The target is a WG repeat-containing protein from Pseudomonadota.

Target sequence: MFDFSAEIKSFHSLGNVLLNTNISVYLAEMYADHCVEYKEYLLPDASKRFAYVLDDTLTISTESDGNIFSIGCKQNYKGLYKNLLYAGQEIGEIKKLTYRQRIFNGSIIIDEDFGFLFILPSPFDEIADSIDSIPSDLKLNEIYIGDYSFWDPCK

Starting binder sequence: KKKRLIANVVIIEDDDGDDDDEEEGVVVIESNDENVEFSRADLLIAMPPKNGKRYRLLSSVAVVVDDDN

Co-folded model of the target and the binder:
Amino acid sequence: MFDFSAEIKSFHSLGNVLLNTNISVYLAEMYADHCVEYKEYLLPDASKRFAYVLDDTLTISTESDGNIFSIGCKQNYKGLYKNLLYAGQEIGEIKKLTYRQRIFNGSIIIDEDFGFLFILPSPFDEIADSIDSIPSDLKLNEIYIGDYSFWDPCK
Amino acid sequence: KKKRLIANVVIIEDDDGDDDDEEEGVVVIESNDENVEFSRADLLIAMPPKNGKRYRLLSSVAVVVDDDN
Repeated sequence: MFDFSAEIKSFHSLGNVLLNTNISVYLAEMYADHCVEYKEYLLPDASKRFAYVLDDTLTISTESDGNIFSIGCKQNYKGLYKNLLYAGQEIGEIKKLTYRQRIFNGSIIIDEDFGFLFILPSPFDEIADSIDSIPSDLKLNEIYIGDYSFWDPCK
Repeated sequence: KKKRLIANVVIIEDDDGDDDDEEEGVVVIESNDENVEFSRADLLIAMPPKNGKRYRLLSSVAVVVDDDN
């Protein structure tokens, strides 16, 4: 079921895990076949979110009702986005392969696809306003998918 | 044992006006792995979904905790 080589599909799936599906679909398999780290997030409004990290490679994040709103991966993940992008890739290569890169809240959105992002590592996550201020050999080790359309200035 | 991050954050509107849009809050993140390193991804997971909002980290402390009681 889980596949650390599956294609990364923005807004839809990563690791053969589906966005907008209840975590209950995946619980039995993840605890049977993987090393699972469990995280709880208590937000300022007292609501909760949860994350399940499989083999330090795949992160499945849920709202309090179990709905999966975010799925991420680290550099051990082998699947590609559009046959081009992967976790652990250097920012210089990403710039060559894509049309536009924009920074929102420490994340890089590619080609106006607000369903996919790279995480900027510290300290660039706090200080970078432009892709041009980041070293070309910096590796971006984390990818997330979800619905980040709320950042889209054209909506 | 668990590891807990207590993060003081400011909730910021993206650049449309200043001042009166900022609110302080606390995010508490807890992992059942006492050796976890908390990262920017954890703030992304905790971030409000509203357009134009983000968390700016003010300070944080990470502690290892036992079961209470």

All structures and binding effects here are computed predictions, not measurements.

## Variant 1: D33Q/L44V

Q: Binder D33 sits in a loop against the target's like-charged E37. Binder L44, in the helix, nestles among target L117, I119, Y144, Y148 and W151. What does D33Q/L44V do?

A: Predicted binding falls far below that of the starting design, our reference. Q33 still touches E37, but V44 keeps only I119. Valine is probably too short for this hydrophobic pocket, although the substitutions are not tested separately.

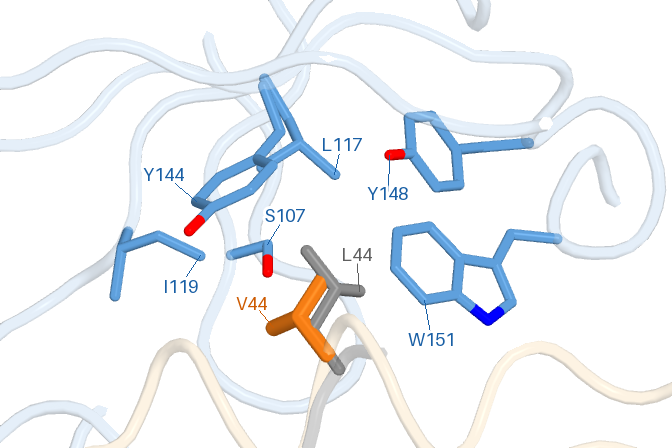
L44V, with the old side chain gray, the new one orange and target residues blue, including L117, I119, Y144, Y148 and W151. In every panel, a dashed line is a polar contact in that particular model; the description keeps to bonds found in a majority of the models.

## Variant 2: S31R

Q: S31, on the binder's second strand, hydrogen-bonds to target E37. How does S31R fare beside that acid?

A: It comes out far behind in the prediction, with no reliable pose. Despite its complementary charge, arginine may be too bulky here.

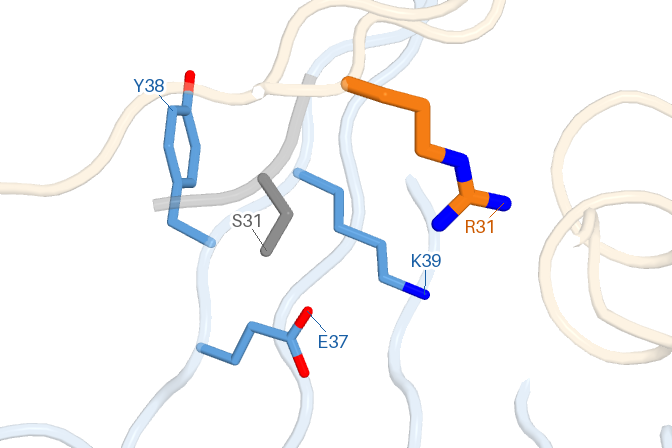
S31R laid onto the reference pose, near target E37, Y38 and K39.

## Variant 3: G25E/K53G

Q: Binder G25, on the second strand, grazes target P44, while K53, on the third, makes no lasting contact. What about G25E/K53G?

A: The pair is expected to hurt badly. The model cannot place the binder with confidence, and either substitution could be responsible.

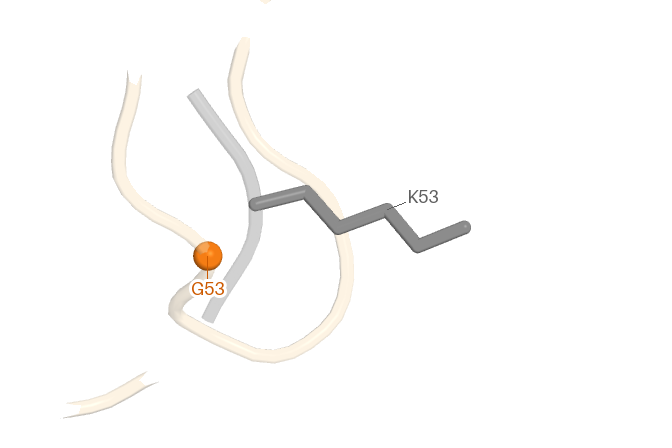
K53G, with no target residue close enough to draw.

## Variant 4: I29S

Q: On the binder's second strand, I29 rests against target Y41. What happens with I29S?

A: Predicted binding is sharply reduced, and the pose becomes uncertain. Small, polar serine probably cannot replace isoleucine's hydrophobic contact with the ring.

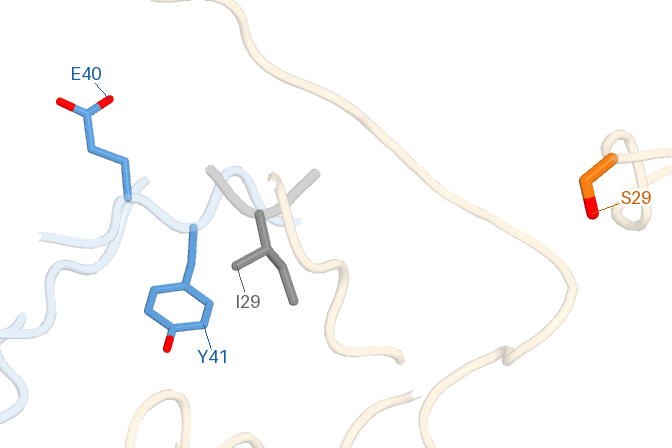
I29S laid onto the reference pose, beside target E40 and Y41.

## Variant 5: G25S

Q: Binder G25 only brushes target P44. What comes of adding a small side chain with G25S?

A: The variant is expected to be a much weaker binder. S25 actually settles against P44, so the contacts do not explain the loss.

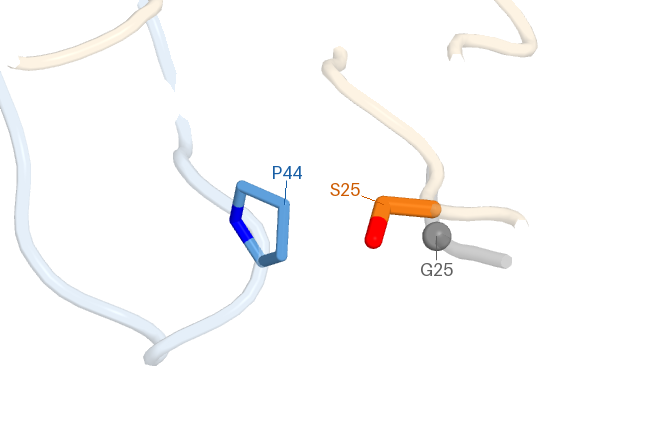
G25S beside target P44.

## Variant 6: I29R

Q: I29R puts a long, charged side chain where the binder's isoleucine meets target Y41. How does it compare?

A: It is far less likely to bind, by the model, and no convincing pose emerges. Together with I29S, this suggests a need for hydrophobic packing that length alone cannot meet.

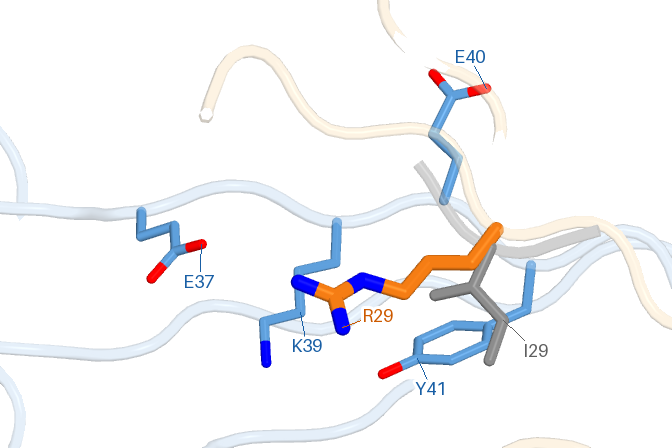
I29R with target E37, K39, E40 and Y41.

## Variant 7: G25Y

Q: What if G25Y replaces the binder glycine skimming target P44 with an aromatic residue?

A: Predicted binding drops steeply. Y25 finds no steady partner. Binder V27 and Y55 leave target P44, and L44 leaves I119, while binder P49 reaches target N105 and W151, and R54 reaches E126. Since every variant replacing G25 suffers, the binder's fold may depend on glycine's small size or flexibility.

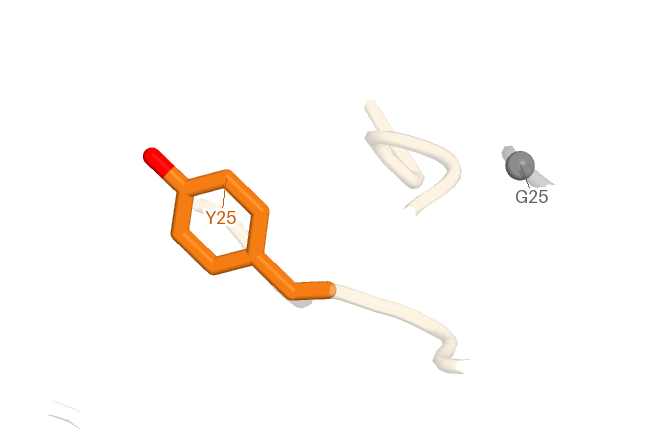
G25Y, with the old binder laid onto the new pose and no target residue near enough to draw.

## Variant 8: D42S

Q: From the binder's helix, D42 forms a salt bridge with target K39 and both touches and hydrogen-bonds to target Y41. What does D42S do?

A: It lands far behind in the prediction, without a dependable pose. Serine can hydrogen-bond, but it is shorter and lacks the charge that probably anchors the helix to K39.

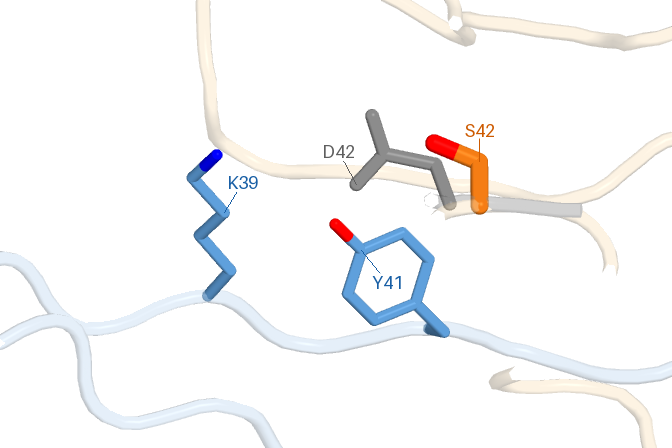
D42S with target K39 and Y41.

## Variant 9: L57M

Q: L57, on the binder's third strand, has no consistent target contact. Does L57M matter?

A: Yes, predicted binding is greatly reduced. M57 grazes target E126, and binder R40 gains a hydrogen bond to the backbone of target D125. Neither change accounts for the decline.

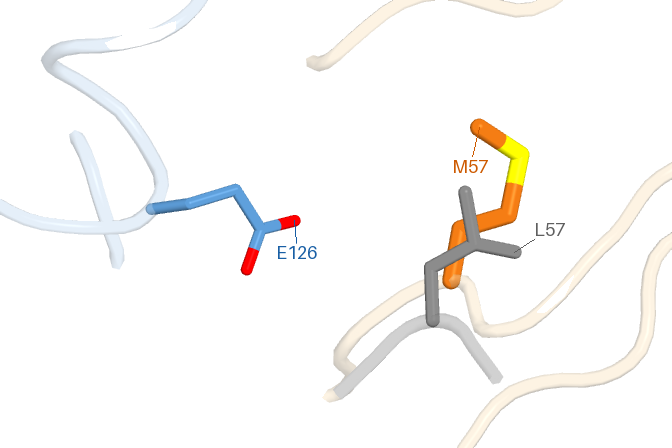
L57M near target E126.

## Variant 10: V28W/P49M

Q: Binder V28 pairs backbone to backbone with target L42, and binder loop residue P49 lightly touches target R49 and F150. How does V28W/P49M fare?

A: Predicted binding is essentially unchanged, so the starting design remains the reference. W28 keeps the backbone bond and leans on L42, while M49 meets target F69, Y148 and F150. Binder S39 gains a hydrogen bond to target E142, and L44 loses target I119. Extra contact brings no evident net benefit.

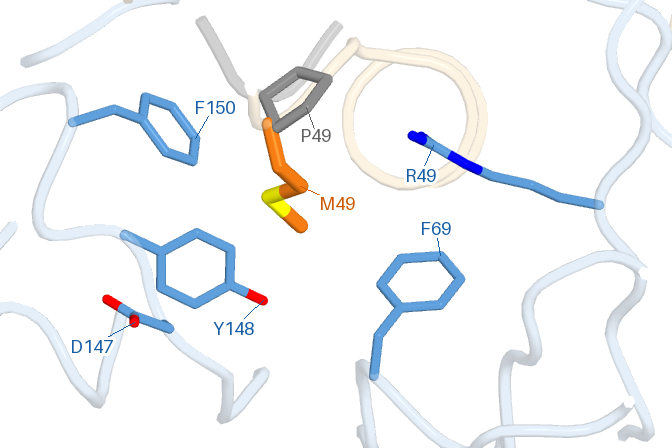
P49M with target R49, F69, Y148 and F150.

## Variant 11: D42M

Q: Binder D42 engages target K39 and Y41 through its carboxylate. What about the hydrophobic substitution D42M?

A: It is expected to hurt severely, and the binder's placement becomes unreliable. As with serine, losing the salt bridge is a plausible cause.

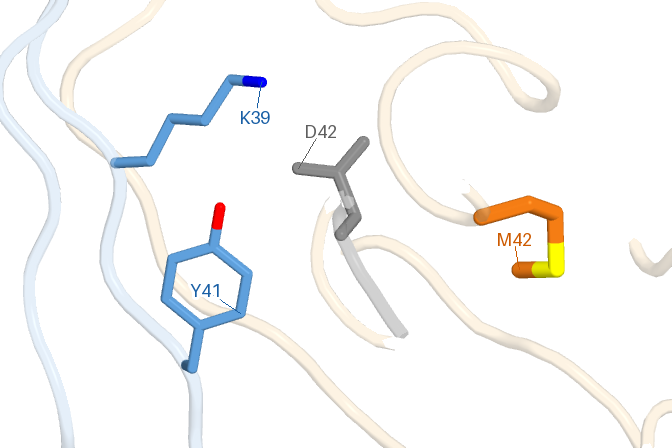
D42M laid onto the reference pose, beside target K39 and Y41.

## Variant 12: P48H

Q: P48, in the loop after the binder's helix, makes glancing contact with target F150. What does P48H change?

A: Predicted binding improves, and this variant becomes the reference. H48 lies against target F69, Y148 and F150, and its backbone hydrogen-bonds to target R49. Binder A46 also gains contact with target Y41.

Histidine's ring probably suits the aromatic patch. The gains apparently outweigh losing binder N32's backbone pairing with target Y38, D33's packing against E37 and L44's against I119.

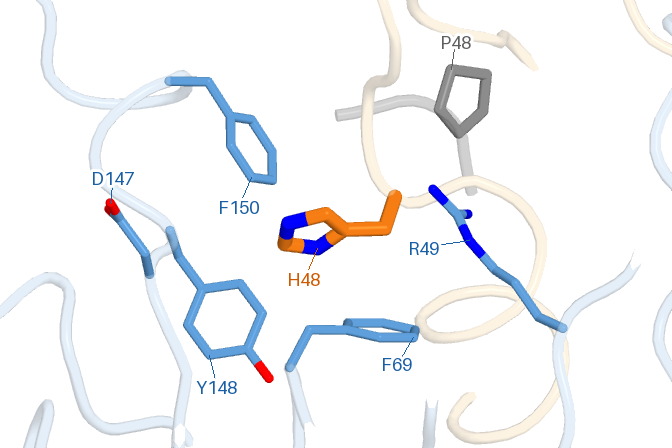
P48H with target R49, F69, Y148 and F150.

## Variant 13: V26A/E30H

Q: On the binder's second strand, V26 skims target L42, L43 and P44, while E30 pairs its backbone with the target's like-charged E40. What does adding V26A/E30H do?

A: The result is expected to be a weaker binder than the new reference. A26 keeps the light contacts, and H30 keeps the backbone bond without the charge repulsion. The contacts leave the loss unexplained, and neither substitution can be singled out.

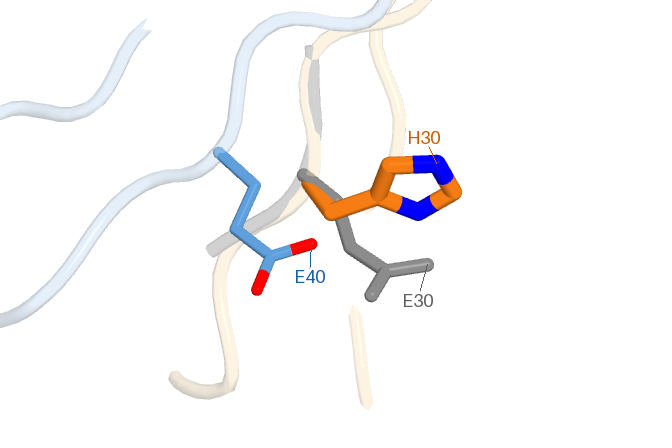
E30H opposite target E40.

## Variant 14: V27I/D33N

Q: Binder strand residue V27 rests on target P44, and binder D33 remains near the negative charge of target E37. How does V27I/D33N compare?

A: It comes out ahead in the prediction, and both substitutions join P48H in the reference. I27 still contacts P44, and neutral N33 lies against E37. Fuller hydrophobic packing, reduced repulsion or both may be responsible.

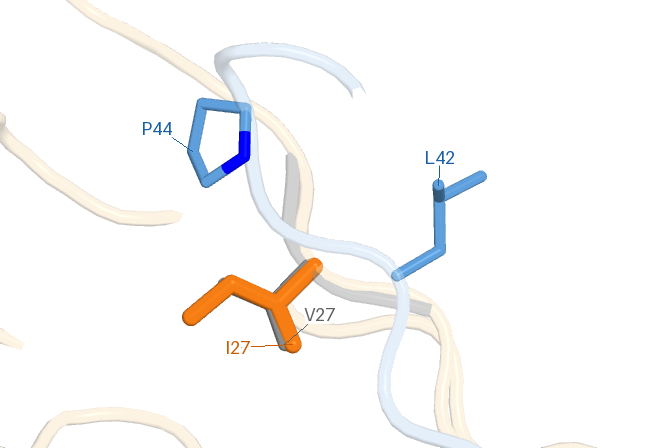
V27I with target L42 and P44.

## Variant 15: N32D

Q: Binder loop residue N32 now hardly reaches target Y38. What follows from N32D?

A: Predicted binding stays about level, and the reference is kept. D32 packs against Y38 and hydrogen-bonds to its backbone, while binder S31 meets target K39. An added negative charge near target E37 might offset these gains.

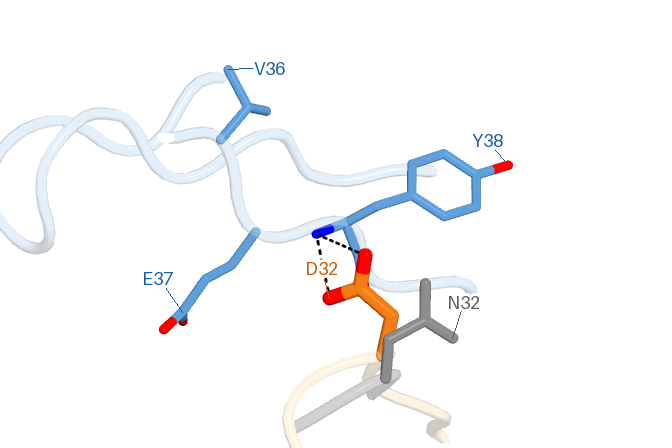
N32D with target V36, E37 and Y38.

## Variant 16: E30V

Q: Binder E30 shares a backbone hydrogen bond with target E40, bringing their negative charges close. What does E30V do?

A: It makes binding much less likely, by the model. The backbone bond survives and binder D42 gains packing against target Y41, but binder S39 loses target E142 and A41 loses I119. Both variants replacing E30 fall behind, so glutamate may help maintain the binder's shape or position.

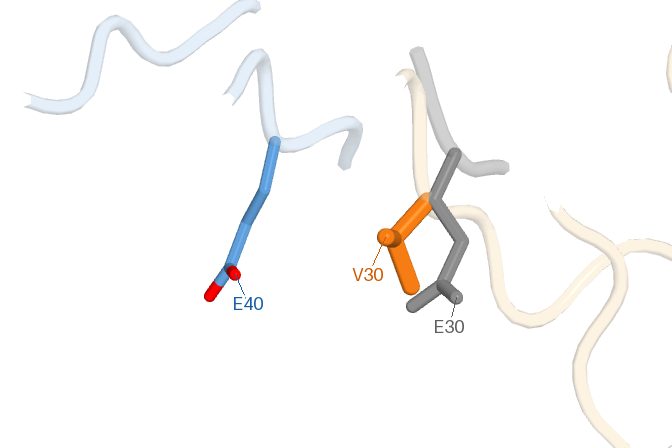
E30V opposite target E40.

## Variant 17: R40S

Q: R40, in the binder's helix, lies against target G106, I119 and D125, forming a salt bridge with that aspartate. What is the effect of R40S?

A: Predicted binding is much weaker. S40 hydrogen-bonds to target D125 and the backbone of L120, and nearby contacts shift, with binder L44 trading target Y148 for I119. These bonds probably cannot replace arginine's charge and reach.

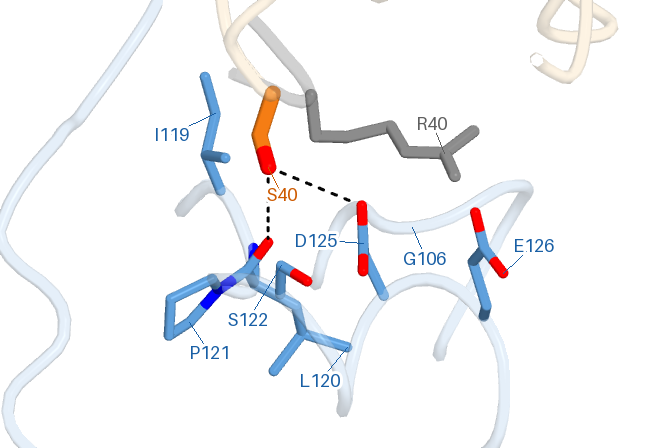
R40S with target G106, I119, L120 and D125.

## What the target wants

The best design overall is variant 14, carrying V27I/D33N/P48H. Its predicted binding is far better than the starting design's, and its interface is modelled with confidence.

Final binder sequence: KKKRLIANVVIIEDDDGDDDDEEEGVIVIESNNENVEFSRADLLIAMHPKNGKRYRLLSSVAVVVDDDN

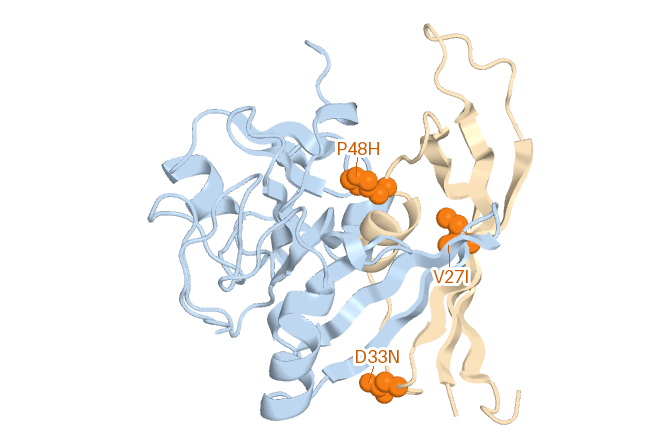
The final complex, with the target pale blue, the binder pale orange and the V27I/D33N/P48H side chains as orange spheres.

The predictions favor a binder strand that pairs through V28 and E30 with the backbone of target L42 and E40. Along it, they favor hydrophobic side chains at 27 and 29 against target P44 and Y41, and a small hydrogen-bonding residue at 31 beside target E37. A neutral residue at binder position 33 may help, though it is never tested alone.

In the binder's helix, the preferred residues are arginine at 40 for target D125, aspartate at 42 for target K39 and Y41, and probably a leucine-sized hydrophobe at 44 for the pocket around target Y144 and W151. Just beyond, histidine at 48 suits target F69, Y148 and F150.

The predictions argue against removing those helix charges, making binder position 29 polar or putting arginine at 31. They also favor keeping binder G25, E30 and L57, whose importance is hard to see from contacts alone.